Engineer: The target is uroporphyrinogen-III C-methyltransferase from Vibrionaceae.

Target sequence: MTNHTSLNSGFVSLVGAGPGDPDLLTVKGHRVIQQADVVVYDRLVSAEILALANENAEMVYVGKKLDYHCVPQDQINQILVDKAQAGKRVVRL

Starting minibinder: LKIEAYPANDGPPPSIEPYEQDGRIYAELYEFVNGEDIYYDVEYVMRDGRYVYIVYDEDGNEVPVEDLSDDLRALLSIALTHVNNQ

Co-folded model of the target and the binder:
């Protein structure tokens, strides 16, 4: 019996879905997107991939808005962690 | 908290799972490469008010971060944010 405790509940999945054709997703990647409570995505994720998310998922855009003001990677990581620590199933596309 | 990466293949996903044991924070870091399960031990150490990490292979030798795959480095980065967010 181990004497360690996992730090907080929650789950983060990193799914490769760049300029993606949804036919290029693995079955597991597809399922993870469909079951997510929170979907974090940037400008490179296709509308077809985003459409795989369930209707109730929170969609969080972290890409460029006005030209070059992308969300820095450290802030993206903070979003992922904050949502997961709240017990959400989080996907980063 | 468990973090997994889903690349474009159906093999077991690489993953990291931080845990606390005896007042210290560690993580199990995992990947599946060429038919083999490969595990690393991650140790978190407080330096200058923030945690940093050290990665060890199964033999206990320190592994430089630049020798790790992009997937493992992404997992380590997110796990570090989680550990510092405690």
């Amino acid at each position: 019996m181990t004497n360690h405790t996992s730090l907080n509940s929650g789950f983060v999945s990193l799914v490769g879905a760049g300029p993606g054709d949804p036919d290029l997703l693995t079955v597991k990647g597809h399922r993870v997107i469909q079951q997510a409570d929170v979907v974090v995505y940037d400008r490179l994720v296709s509308a077809e991939i985003l459409a795989l998310a369930n209707e109730n998922a929170e969609m969080v855009y972290v890409g460029k808005k006005l030209d070059y003001h992308c969300v820095p990677q450290d802030q993206i990581n903070q979003i992922l962690v904050d949502k997961a620590q709240a017990g959400k199933r989080v996907v980063r596309l | 908290l468990k973090i997994e990466a889903y690349p474009a293949n159906d093999g077991p996903p690489p993953s990291i799972e931080p845990y606390e044991q005896d007042g210290r924070i560690y993580a199990e870091l995992y990947e599946f490469v060429n038919g083999e399960d490969i595990y690393y031990d991650v140790e978190y150490v407080m330096r200058d008010g923030r945690y940093v990490y050290i990665v060890y292979d199964e033999d206990g030798n320190e592994v430089p971060v630049e020798d790790l795959s992009d997937d493992l480095r992404a997992l380590l980065s997110i796990a570090l944010t989680h550990v510092n967010n405690q």

Analyst: All the structures and binding changes here are computed predictions, not experimental observations.

Engineer: Where does the binder mutant D22E stand relative to the starting sequence?

Analyst: Level with it in predicted binding, so D22 stays. This loop residue only grazes target N3, and the longer glutamate finds no lasting partner, so there is little to gain or lose.

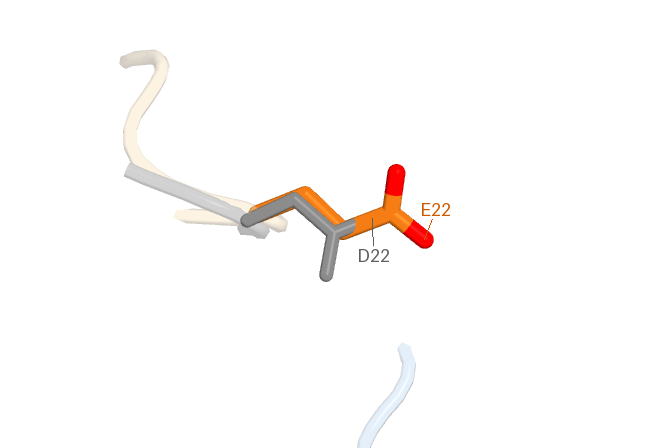
D22E, with no target residue near enough to draw; close-ups show the old side chain in gray, the new one in orange and target residues in blue. These views use one predicted model apiece and draw its polar contacts as dashes; the text goes by what most predictions agree on, which may be fewer bonds.

Engineer: Is binding preserved with L1M?

Analyst: Preserved and improved, the model predicts. Leucine at the binder's tip rests against target G10 and F11, with backbone hydrogen bonds to S6, L7 and N8. Methionine keeps bonds to L7 and N8 but lies against N8 and the target's helical A84 and Q85. Its flexible, unbranched chain may reach that helix more easily. L1M becomes the parent sequence.

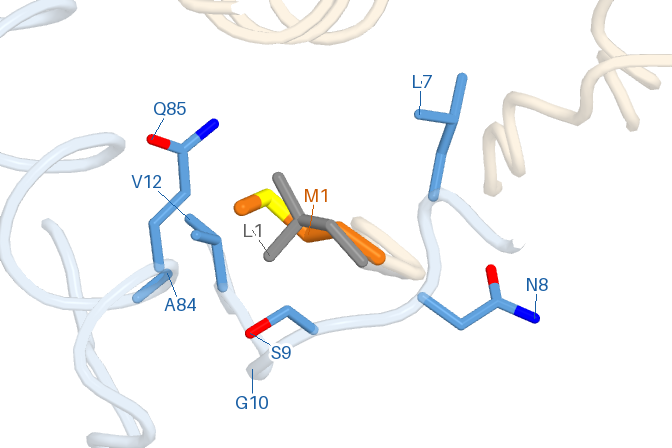
L1M with target L7, N8, S9, G10, V12, A84 and Q85.

Engineer: What is the expected outcome of H82I?

Analyst: Probably diminished binding, so it is dropped. From the binder's helix, histidine hydrogen-bonds to target Q85 and the L7 backbone. Isoleucine's side chain cannot form those bonds and touches only target V81, which suggests this spot needs a polar group. Binder K2 and E4 also lose contact with target F11.

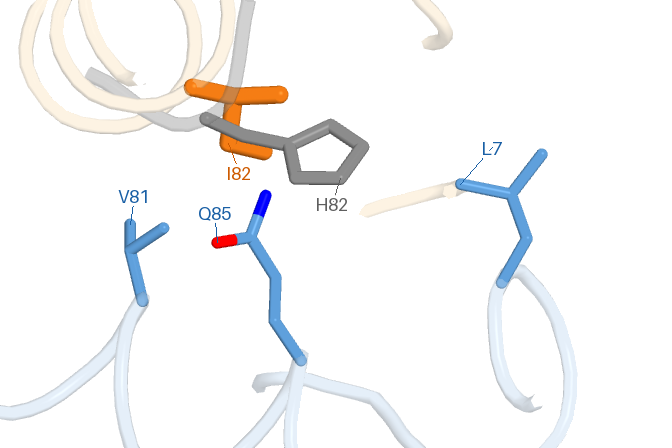
H82I with target L7, V81 and Q85.

Engineer: True or false: I3M would favor binding over the parent sequence.

Analyst: False; predicted binding is about unchanged, and I3 stays. Isoleucine, in the binder's first strand, sits against target V12, which methionine only brushes. Binder K2 loses its hold on target F11 and V12, but binder M1, A5 and I78 gain hydrophobic contacts that may compensate.

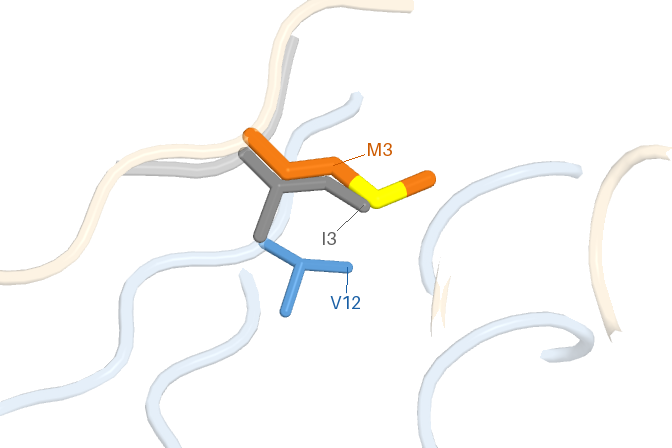
I3M with target V12.

Engineer: Is I3Q a favorable substitution?

Analyst: No, it is predicted to be strongly unfavorable and is rejected. The model cannot place this mutant reliably, so there are no new contacts to read. Glutamine is about as long as the tolerated methionine, so its polar amide beside the target's hydrophobic V12 is the likely problem.

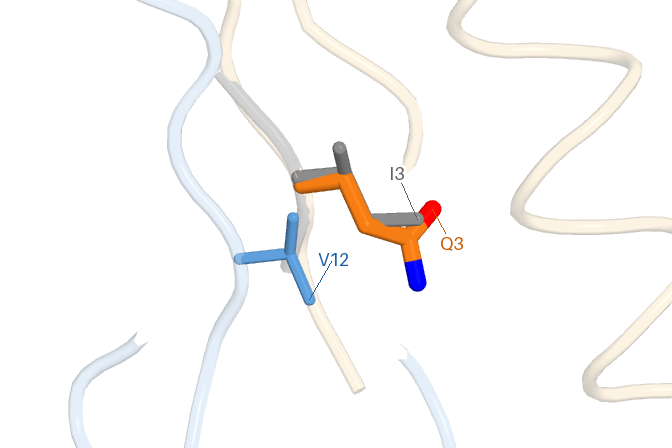
I3Q with target V12.

Engineer: Where does I3W with A8T stand against the parent sequence?

Analyst: Far behind in predicted binding; neither is kept. Tryptophan trades target V12 for L80, V81 and A84 on the target's helix, while binder M1 and K2 lose backbone bonds to target L7 and V12. Loop position 8 barely reaches the target with either residue. The bulky ring may pry the strands apart, though the paired substitutions prevent firm blame.

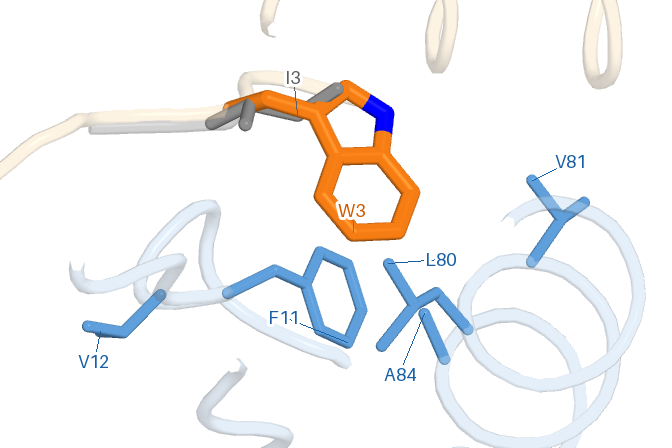
I3W with target F11, V12, L80, V81 and A84.

Engineer: Does K2L with E20M preserve binding?

Analyst: Yes, essentially, in the prediction, and the parent sequence stands. Like lysine, leucine lies against target F11 and pairs its backbone with V12, so neither contact seems to need the charge. M20, in the binder's second strand, adds a backbone bond to target T5 and contact with L7, without evident benefit.

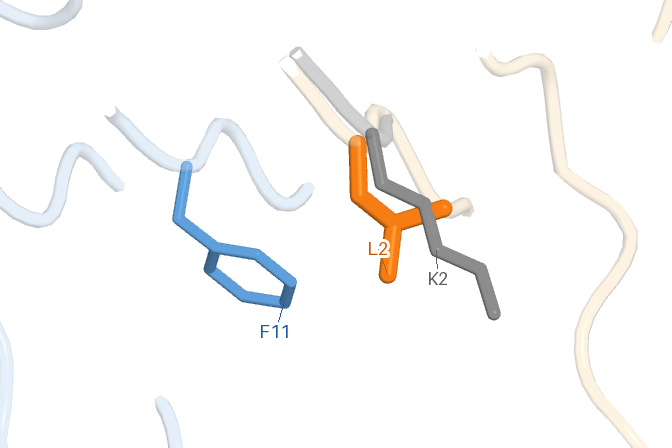
K2L with target F11.

Engineer: What should we expect from K2R with I78A?

Analyst: Probably much weaker binding, so both are discarded. Arginine retains lysine's contacts with target F11 and V12. On the binder's helix, I78 nestles against target L14 and L80, whereas alanine reaches neither and only skims N77 and V81. That lost hydrophobic contact is the likelier cause, although this mutant does not isolate it.

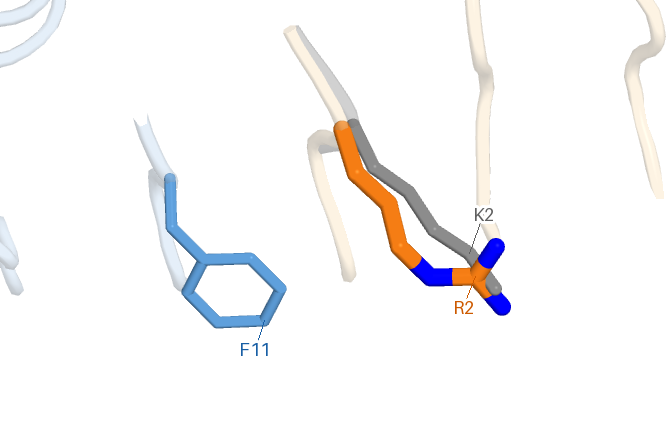
K2R with target F11.

Engineer: True or false: H82D would favor binding.

Analyst: True, according to the prediction. Aspartate gives up histidine's contacts with target L7, keeps the Q85 hydrogen bond and the V81 contact, and hydrogen-bonds to N8. Binder M1 loses its bond to target L7 but settles against G10 and V81, and binder K2 gains a backbone bond with target G10. Together with H82I, this suggests a hydrogen-bonding side chain suits the target's neighboring amides. H82D joins L1M in the parent sequence.

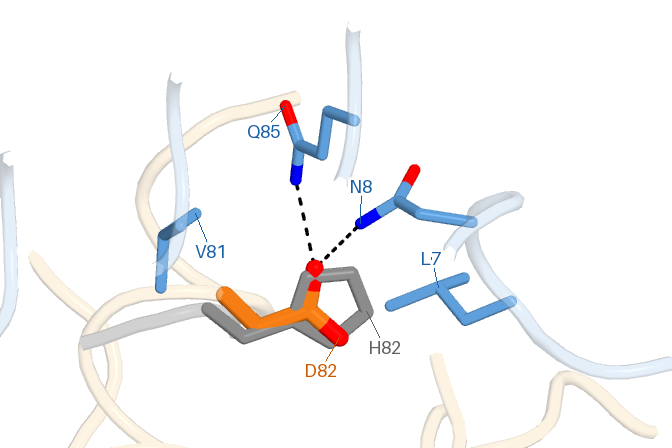
H82D with target L7, N8, V81 and Q85.

Engineer: Is I78V a favorable change?

Analyst: It is predicted to be neutral, so I78 remains. The shorter valine loses target L80 but still meets L14, which binder I3 now touches too. A branched hydrophobic residue that reaches L14 may be enough, and that would fit the setback with the alanine-containing mutant.

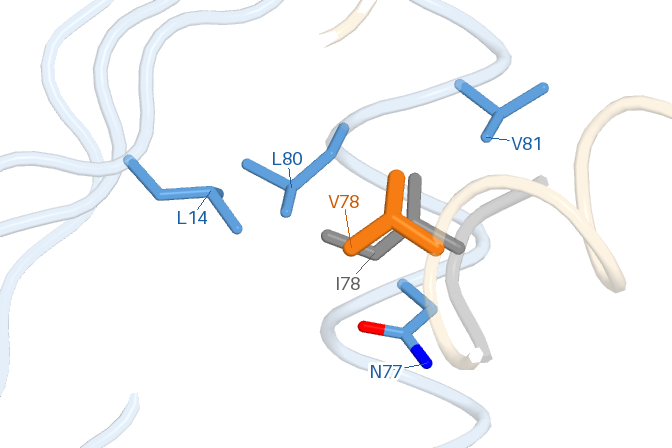
I78V with target L14, N77, L80 and V81.

Engineer: How does K2R with P18D compare with the parent sequence?

Analyst: It falls behind in predicted binding and is set aside. Arginine keeps target F11 and V12 but loses the backbone bond with G10. Binder P18 lies against target L7 and pairs with its backbone; aspartate makes no stable contact, and neighboring binder E17 lets go of target S6. Proline may hold this loop in shape, but K2R appears in two weaker mutants and cannot be cleared.

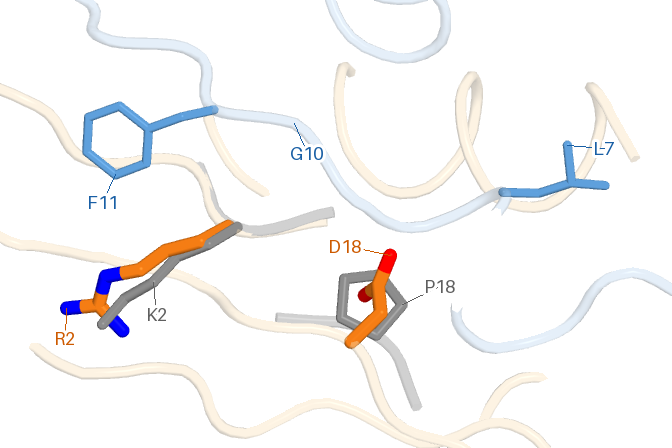
K2R and P18D with target L7, G10 and F11.

Engineer: Is binding maintained with S77D?

Analyst: Yes, it is computed to be essentially the same, and S77 stays. Serine, on the binder's helix, hydrogen-bonds to target N77. Aspartate only grazes that residue, while binder I78 gains contact with it. The serine's bond appears dispensable.

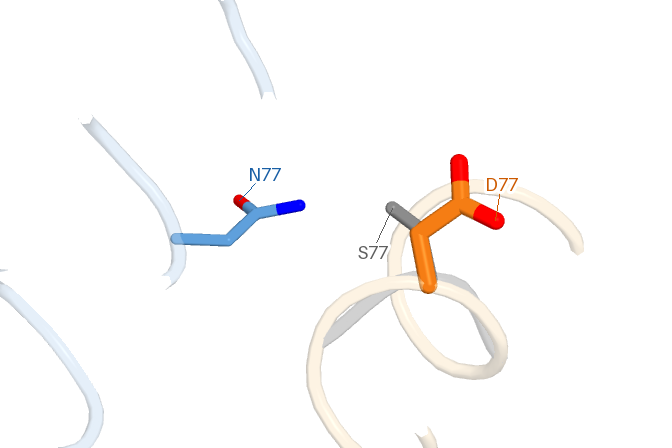
S77D with target N77.

Engineer: What is the likely outcome of Y19L?

Analyst: Probably unchanged binding, so it is not adopted. Tyrosine in the binder's second strand leans on target H4. Leucine touches both H4 and T5, and binder E20 gains a backbone bond with target T5. The aromatic ring seems unnecessary here.

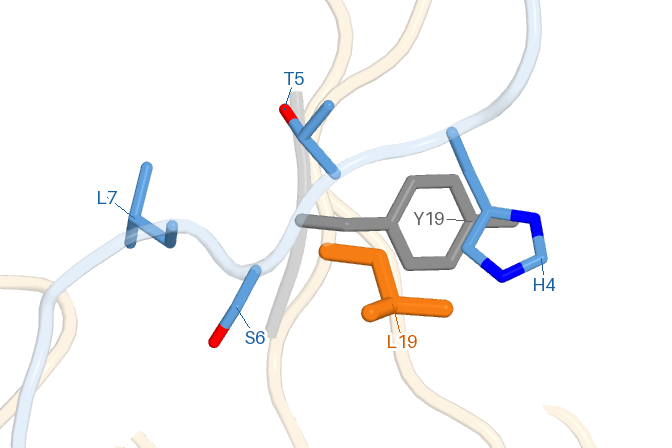
Y19L with target H4, T5, S6 and L7.

Engineer: True or false: A8G with E17D would favor binding.

Analyst: True in the model, and both enter the parent sequence. Binder position 8 still scarcely reaches target T26, and D17 touches and hydrogen-bonds to target S6 just as glutamate does. Elsewhere, binder E28 gains contact with target M1 and a bond to the T2 backbone, while binder M1 and N85 each lose a backbone bond. The local contacts do not explain the gain, and neither substitution can be credited alone.

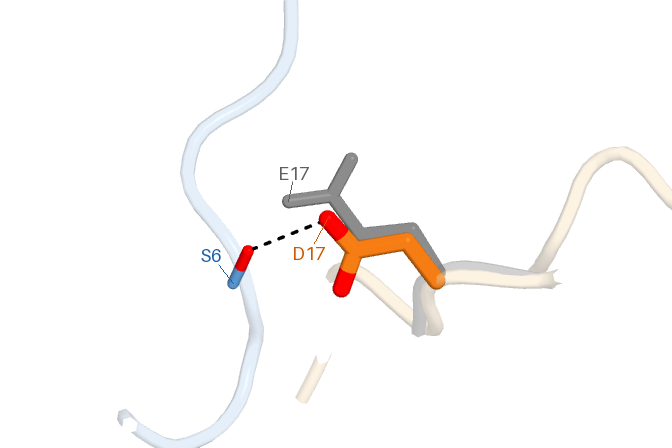
E17D with target S6.

Engineer: Would M1Q be favorable?

Analyst: No, the prediction is strongly unfavorable, so M1 stays. The binder's methionine fits against target G10, V81, A84 and Q85, with a backbone bond to N8. Glutamine makes only glancing contacts, and binder K2 loses target G10, F11 and V12. A nonpolar side chain here, leucine or preferably methionine, seems to anchor the start of the strand.

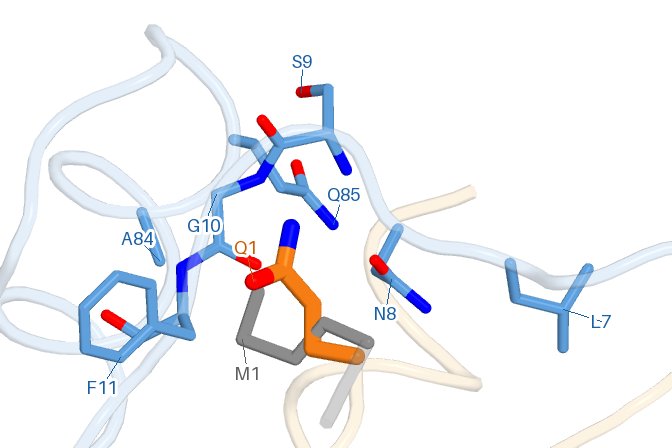
M1Q with target L7, N8, S9, G10, F11, A84 and Q85.

Engineer: Where does M1R with E28K stand?

Analyst: Far behind the parent sequence in predicted binding, and both are rejected. The model finds no dependable placement for the mutant. Arginine brings charge to methionine's largely nonpolar site, and lysine reverses the charge of a third-strand residue that contacts target M1 and T2. The first fits the M1Q result, but either could contribute.

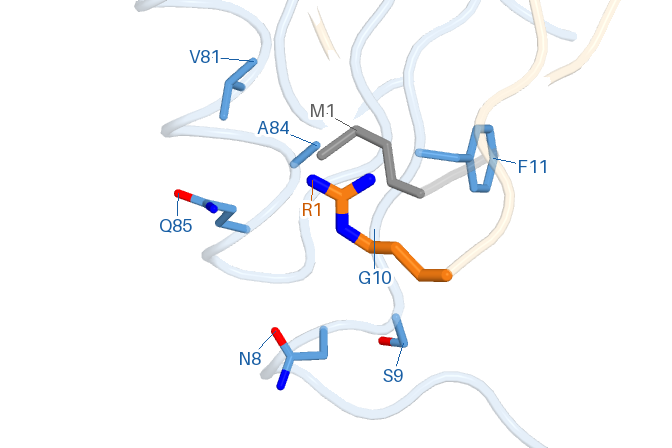
M1R with target N8, S9, G10, F11, V81, A84 and Q85.

Engineer: Does binding survive D10V?

Analyst: Yes, it is expected to be about the same, and D10 stays. This loop aspartate only brushes target T26, and valine has no consistent partner. Binder E28 also loses contact with target M1, suggesting that contact matters little.

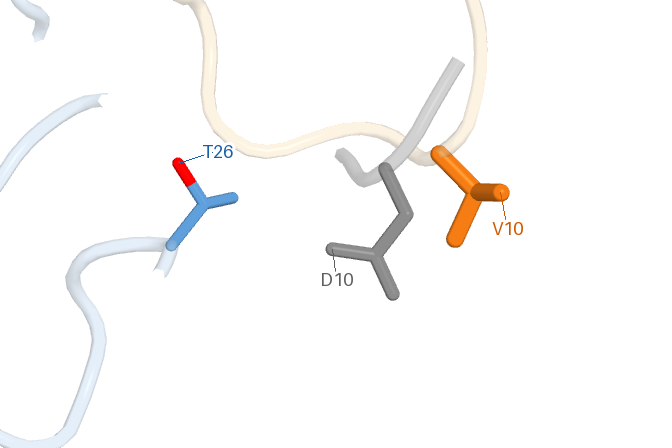
D10V with target T26.

Engineer: What is the expected effect of I3P?

Analyst: Probably greatly diminished binding, so I3 is retained. Isoleucine rests against target V12, whereas the proline mutant has no reliable bound arrangement. Proline lacks a backbone NH and restricts the chain's shape, so it plausibly distorts the strand between binder K2 and E4, both of which pair with the target's backbone.

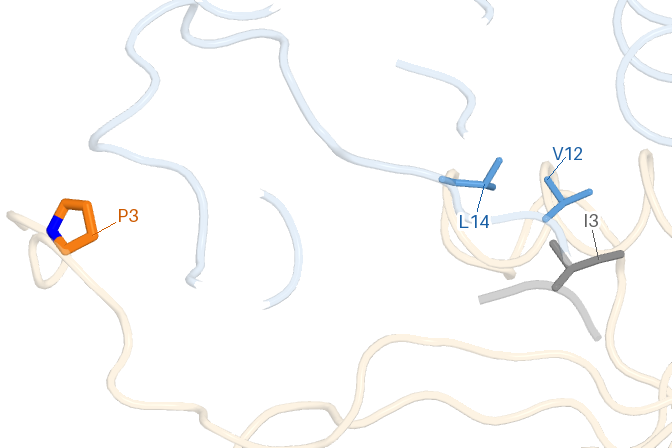
I3P laid onto the parent sequence's pose, with target V12 and L14.

Engineer: Which design comes out best overall?

Analyst: The one carrying L1M, A8G, E17D and H82D. It is predicted to bind far better than the starting sequence, with a confidently modelled interface.

Final sequence: MKIEAYPGNDGPPPSIDPYEQDGRIYAELYEFVNGEDIYYDVEYVMRDGRYVYIVYDEDGNEVPVEDLSDDLRALLSIALTDVNNQ

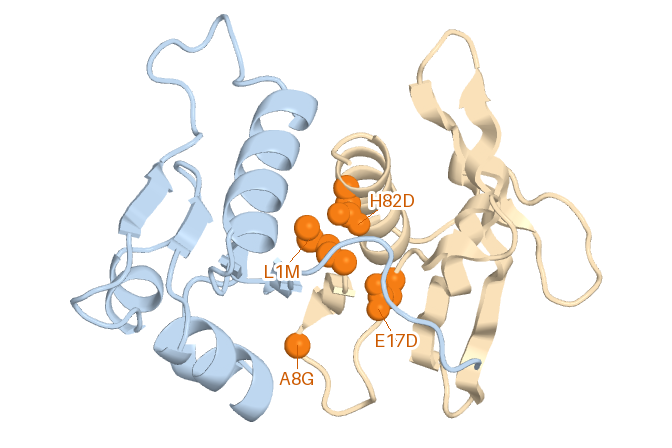
The whole final complex, with the target in pale blue, the binder in pale orange and side chains that differ from the start as orange spheres.

Engineer: What does this target want from a binder?

Analyst: The predictions favor a strand that pairs with the target's backbone from G10 to G16, through binder K2, E4 and Y6. Y6 also lies against target V15, K28 and V32, though no mutant tests it. Position 1 does best with methionine, reaching target V81, A84 and Q85. Position 3 suits a medium-sized hydrophobic residue, isoleucine or methionine, beside target V12.

On the binder's helix, the predictions favor isoleucine or valine at 78 against target L14, and aspartate at 82 bonding to target N8 and Q85. Binder T81 and N85 add untested contacts with the target's helix. Binder D17 and P18 hold target S6 and L7, and the predictions support keeping them, along with G8, though none is isolated. Binder positions 10, 19, 22 and 77 tolerate the substitutions tried.

The predictions argue against glutamine at 1 or 3, proline at 3 and isoleucine at 82. Arginine at 1, tryptophan at 3, aspartate at 18 and alanine at 78 also look risky, although each appears only alongside another substitution.